# Tuning a minibinder against a SnoaL-like protein

The target is a SnoaL-like domain-containing protein from Cyanobacteriota, possibly one domain of a longer chain: MSKIDLVKKAFELVEANNVDDYIKGFTEDAIYKISNLDPVIGPAAIKEFAAPIMDNFTSVTHDIKNMWEQGDIVFAEMIVVYNRKDGKSFDIPALDIIEFEGDKVKKLQSFIDVSPIFA

The starting design is a 64-residue minibinder: GKKHSKLIFKNPSDEAFKKFVRDLVEYFEENGLLVMKSTEAIKEALKKVAKNNPDVEVIVIEED

Here is the predicted structure of the unmutated complex.
């Protein structure tokens, strides 16, 4: 399975709100970095970060525009579509840079401005 | 409306691509959320960082 395929599967797990299977794809010391926020380290912390945020949305989908795999790095450019529980919808441009160690994610860095989805 | 753009990388070495990624991360961290506000801003950031990374050829193709 290519690293691009692993990333696409990870996006599907997020979209299904399957955080438990999602975090199995990370190394024990994995770094989860969103824009200029402090990094989140390790699968348990990543789950604690991600799960409450998803409670605000009826759906989150990844509209992938470009993907590139080079060595242990996957580059993904997308529009992330957030449908909030109050009925509002947001199309947010994002760039993910994902570094693998074997078949597990060692670092996920997402460049995304999520401020509109919490307004 | 906004134009759709495709990004094409012309097969850089793994080391060249890692440097490009590191420089891109630094660029976004230095310039903050303004460069993340639109697809166009993200693409412009990619082009600017690519200019200082000659071993990574990034082509942006505009689609109508």

The site lies mostly on the target's strands, where W68, I73, F75, L95, I97 and F111 form a hydrophobic surface bordered by polar residues such as N66, Q70 and D113. The binder covers it with its first strand, a loop and three helices. All structures and outcomes here are computed predictions, untested by experiment.

Each round mutates the best design so far, called the reference, and is compared with it.

## Round 1: F9V/L24I

With F9V/L24I applied, predicted binding is about the same. On the binder's strand, V9 keeps the contact with target W68 but loses target F75. In helix 1, I24 settles against that same F75, which L24 only grazed, so the changes may offset each other. The starting design remains the reference.

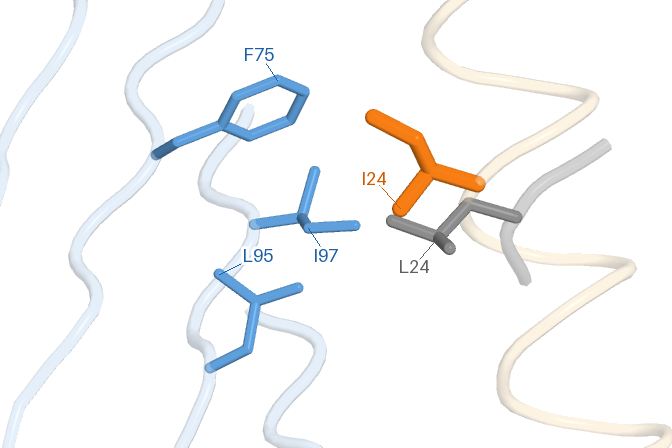
L24I near target F75, L95 and I97, with the old side chain gray, the new one orange and target residues blue. The close-ups each come from a single predicted structure, whose polar contacts are dashed; a bond that most other predictions lack is treated as absent in the text.

## Round 2: V21A/M36V

The V21A/M36V variant is predicted to gain affinity. In helix 1, the smaller A21 trades target I73 and I97 for F75, which binder F17 and F20 now also reach. In helix 2, V36 keeps target F111 and I112 but gives up S35. Less bulk may let helix 1 sit closer, though neither mutation is tested alone. Both enter the reference.

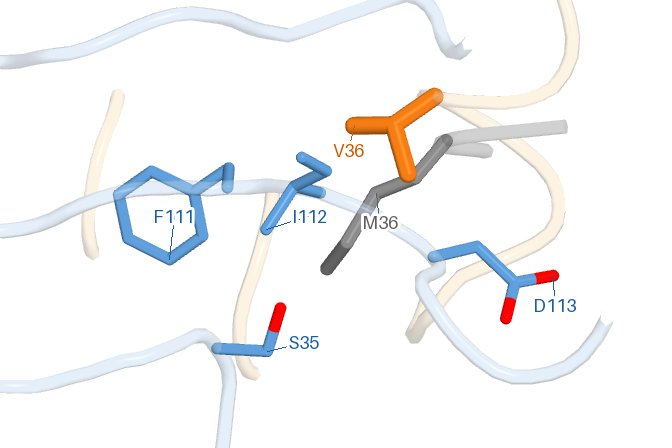
M36V with target S35, F111, I112 and D113.

## Round 3: T39L

With T39L introduced, computed affinity holds roughly steady. The longer side chain in helix 3 adds target E77 and P93 to its contact with I79. Elsewhere, binder L7 loses a backbone hydrogen bond to target W68, which may cancel the benefit. The mutation is not kept.

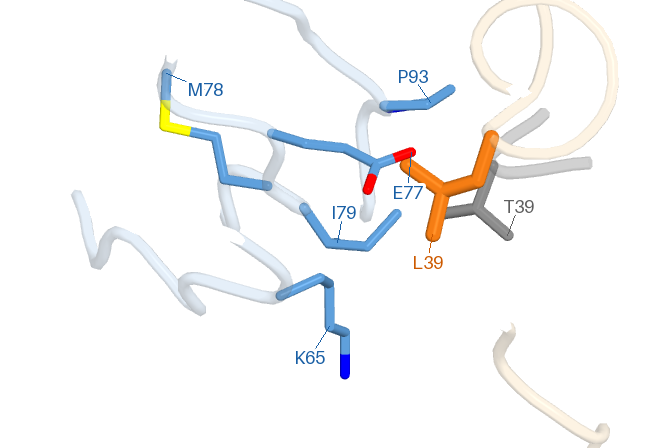
T39L among target K65, E77, M78, I79 and P93.

## Round 4: V25I/L46M

With V25I/L46M applied, modelled binding is enhanced. I25 in helix 1 stays against target I97 and F111, while binder E29 gains a hydrogen bond to target Q109. In helix 3, M46 reaches beyond target F75 to W68 and L95. Flexible methionine plausibly fills this hydrophobic space better, but the credit belongs to the pair, which is carried forward.

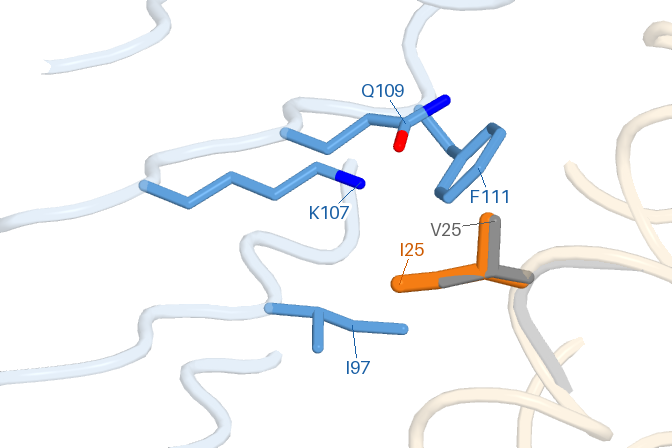
V25I with target I97, K107, Q109 and F111.

## Round 5: L7G/F9L

The L7G/F9L variant is expected to lose much of its affinity. G7 no longer makes the backbone hydrogen bond to target W68, and L9 lacks the contact that F9 had with that ring. Glycine favors strands poorly and may loosen this edge of the binder. The reference stands.

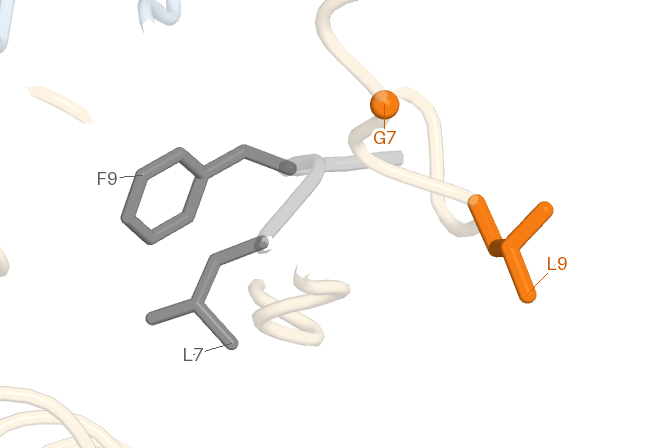
L7G/F9L, with the old binder laid onto the new pose and no target residue close enough to draw.

## Round 6: P12F/F17L

With P12F/F17L introduced, predicted affinity falls sharply. In the reference, loop residue P12 hydrogen-bonds through its backbone to target Q70, and F17 in helix 1 lies against target Q70, I73 and F75. The variant cannot be placed reliably, so its contacts are unknown. Losing a rigid proline or an aromatic ring could be responsible, and both mutations are dropped.

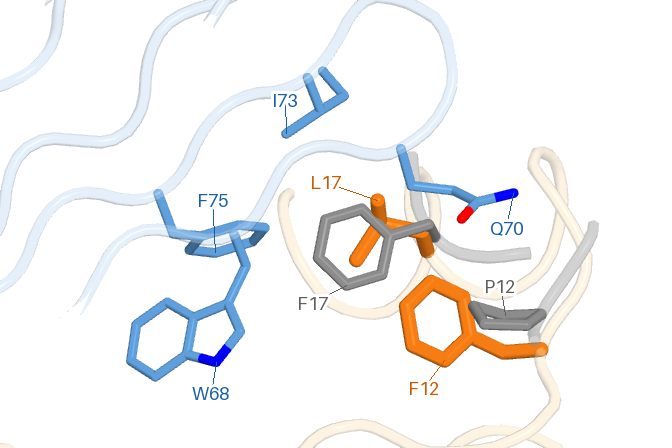
F17L and P12F with target W68, Q70, I73 and F75.

## Round 7: L7A/F9W

With L7A/F9W applied, computed binding is greatly reduced. Both new residues touch target W68, but the backbone hydrogen bond from position 7 disappears, as do helix contacts with target G71, I73 and E77. The bulkier tryptophan or the shortened neighbor may shift how the binder sits. Neither is retained.

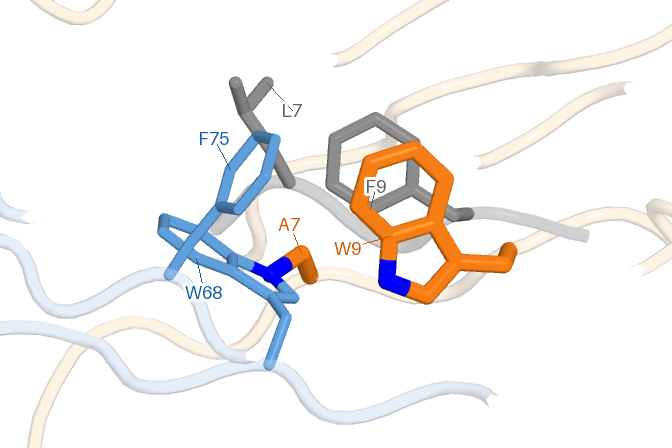
L7A/F9W beside target W68 and F75.

## Round 8: F17Y/L33H

The F17Y/L33H variant is predicted to lose affinity. Y17 keeps the phenylalanine's contacts and adds a hydrogen bond to the backbone of target W68. In helix 2, H33 exchanges contact with target D113 for a backbone hydrogen bond to target N36. However, binder K18 loses its salt bridge to target E99, and binder E29 its bond to target Q109. The new bonds apparently do not compensate, and the reference is unchanged.

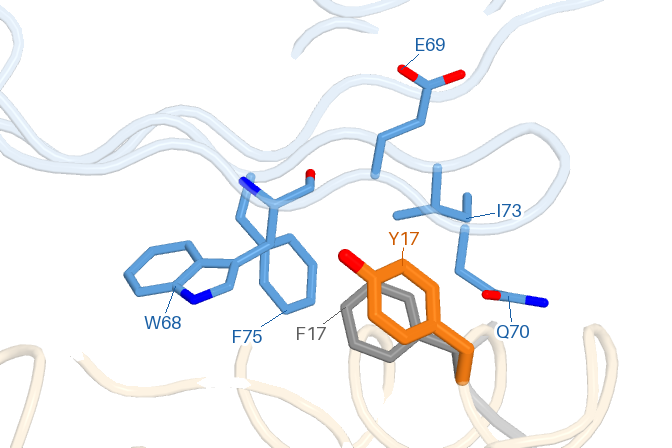
F17Y with target W68, E69, Q70, I73 and F75.

## Round 9: F17H/T39V

With F17H/T39V introduced, modelled affinity drops steeply. H17 retains target Q70 but loses I73 and F75, as might be expected of a smaller, polar ring facing hydrophobic groups. V39 only skims target E77 and I79, which T39 contacted. The pair is discarded.

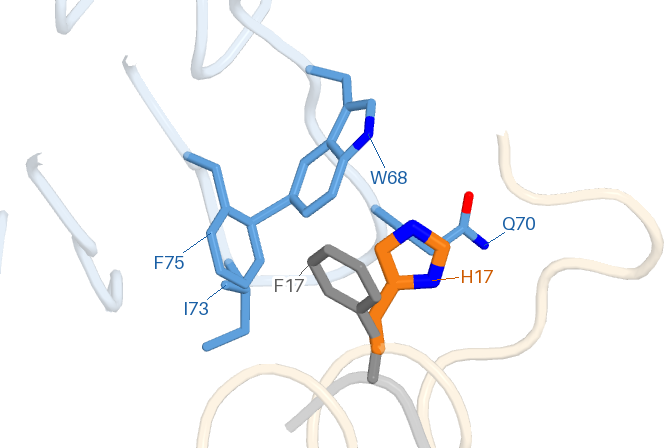
F17H with target W68, Q70, I73 and F75.

## Round 10: K6R/L33P/N53H

With K6R/L33P/N53H applied, predicted binding improves. R6 brushes target N66 as lysine did, P33 keeps the contact with target D113, and loop position 53 still has no lasting partner. The contacts do not explain the gain, although proline might stiffen the binder around helix 2. All three mutations join the reference.

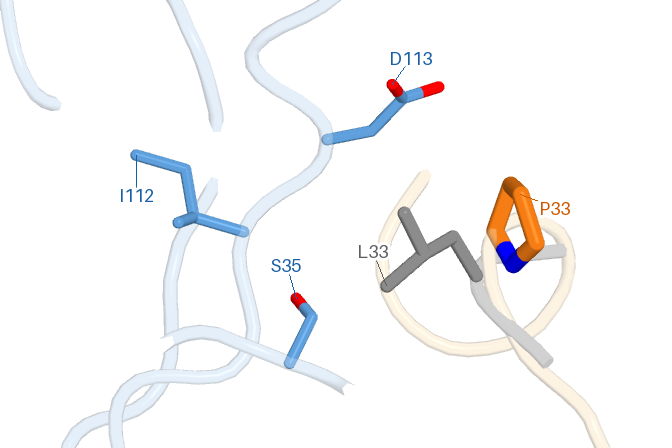
L33P near target S35, I112 and D113.

## Round 11: R6N

The R6N variant is expected to keep about the affinity of the reference. On the strand, N6 hydrogen-bonds to target N66, and elsewhere binder K43 forms a salt bridge with target E77. Such polar pairings may do little more than replace interactions with water. R6 stays.

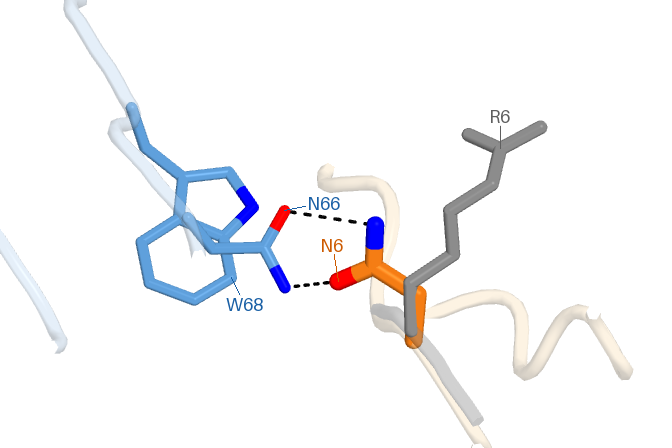
R6N beside target N66 and W68.

## Round 12: T39L

With T39L introduced into the current reference, computed affinity rises. Threonine touched target E77 and I79, whereas leucine also reaches K65 and P93, probably covering the nonpolar parts of their side chains. The same mutation was neutral in round 3, so its value appears to depend on the changes adopted since. This time it is kept.

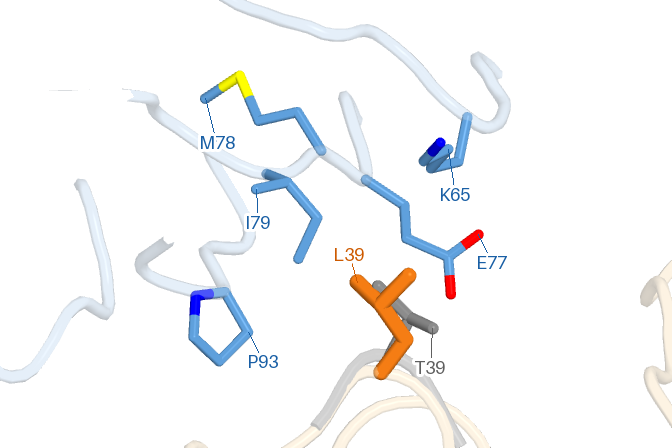
T39L with target K65, E77, M78, I79 and P93.

## Round 13: F20V/L24D/E29R

With F20V/L24D/E29R applied, modelled binding is severely reduced, and the variant has no trustworthy placement. In the reference's helix 1, F20 and L24 cover target F75, while E29 forms a salt bridge with target K33. Valine offers less surface, aspartate would bury a charge, and arginine would face a like charge. Any of these could contribute, and none is carried forward.

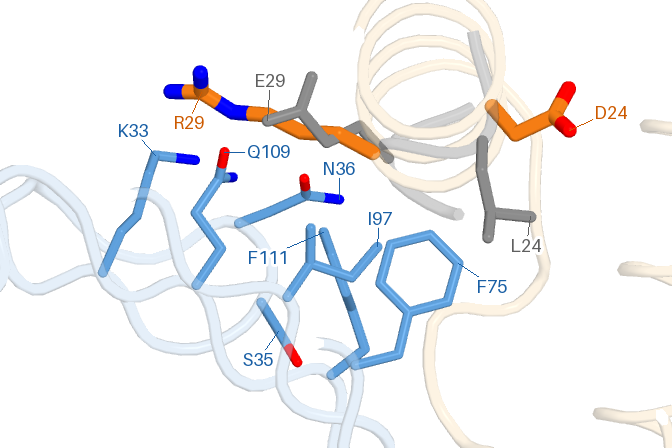
E29R and L24D, with the variant laid onto the earlier design's pose, near target K33, N36, F75, I97, Q109 and F111.

## Round 14: S5E/F28L

The S5E/F28L variant is predicted to bind about as well as the reference. Strand position 5 makes no consistent target contact with either side chain. In helix 1, L28 keeps target F111 but loses L95, suggesting that an aromatic ring is dispensable here. The reference does not change.

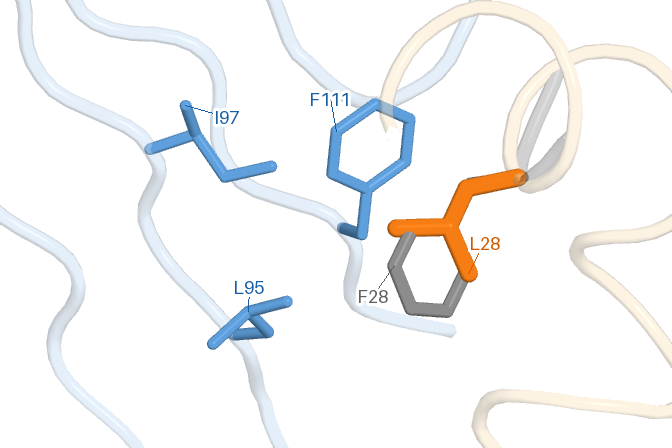
F28L with target L95, I97 and F111.

## Round 15: R6L/F9L

With R6L/F9L introduced, expected affinity falls. L6 scarcely reaches target N66, L9 loses target W68 and F75, and binder L7 loses its backbone bond to target W68. Leucine at position 9 also disengaged in round 5, whereas valine kept W68 in round 1. Shape or strand preference may therefore matter more than size. Both mutations are set aside.

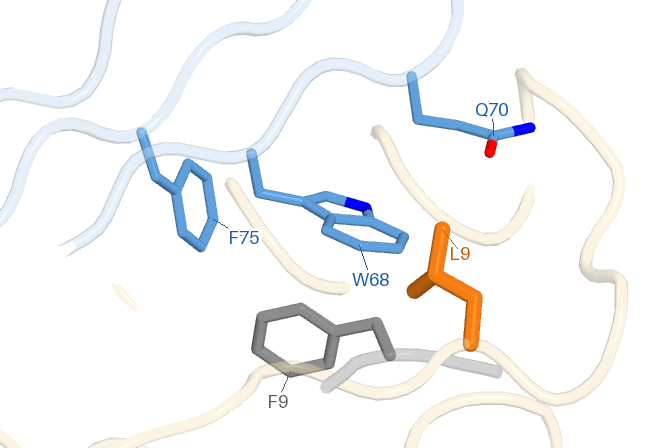
F9L with target W68, Q70 and F75.

## Round 16: F17N/A21I

With F17N/A21I applied, predicted binding is much weaker. N17 hydrogen-bonds to the backbone of target Q70 but abandons I73 and F75. I21 touches both of those, yet binder L7, P12 and D14 lose hydrogen bonds to target W68 or Q70. The lost ring, added bulk at position 21, or both may displace the binder. The reference is retained.

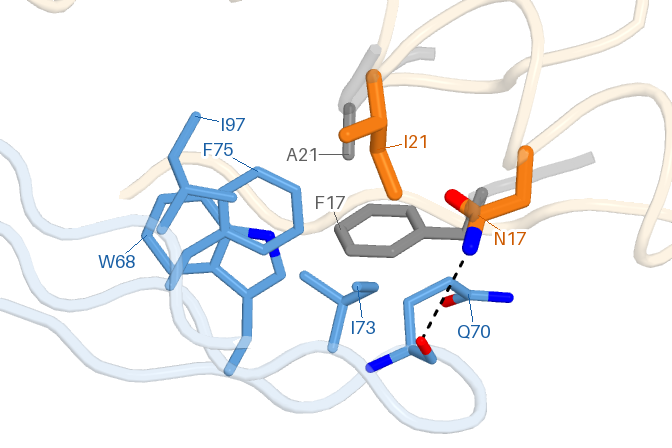
F17N/A21I with target W68, Q70, I73, F75 and I97.

## The final design

The best design is the reference from round 12: GKKHSRLIFKNPSDEAFKKFARDLIEYFEENGPLVVKSLEAIKEAMKKVAKNHPDVEVIVIEED

It carries K6R, V21A, V25I, L33P, M36V, T39L, L46M and N53H. Its interface is modelled with confidence, and it is predicted to bind far better than the starting design.

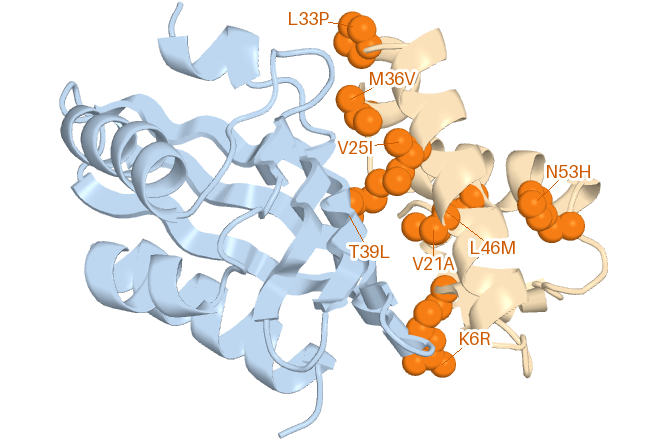
The final complex, with the target pale blue, the binder pale orange and side chains that differ from the start as orange spheres.

## What this target wants

The predictions favor a close hydrophobic fit around target F75, supplied by binder F9, F17, F20, A21, L24 and M46. Binder I25, F28, V36 and I42 extend the cover across target L95, I97 and F111. Phenylalanine is preferred at binder position 17, since every replacement fared worse, although each came with another mutation. The best combination has a small residue at 21, a flexible nonpolar one at 46 and leucine at 39, while position 28 seems to tolerate leucine.

At the rim, the favored design keeps backbone hydrogen bonds from binder L7 to target N66 and W68, and from binder P12 to target Q70. Binder D14 also bonds to target Q70, and binder K18 and E29 meet opposite charges at target E99 and K33.

With the caution that these changes were made in combination, the predictions argue against shrinking binder L7, placing leucine or tryptophan at position 9, and putting polar or charged groups against the hydrophobic center. An extra hydrogen bond or salt bridge is not enough in itself to improve predicted binding.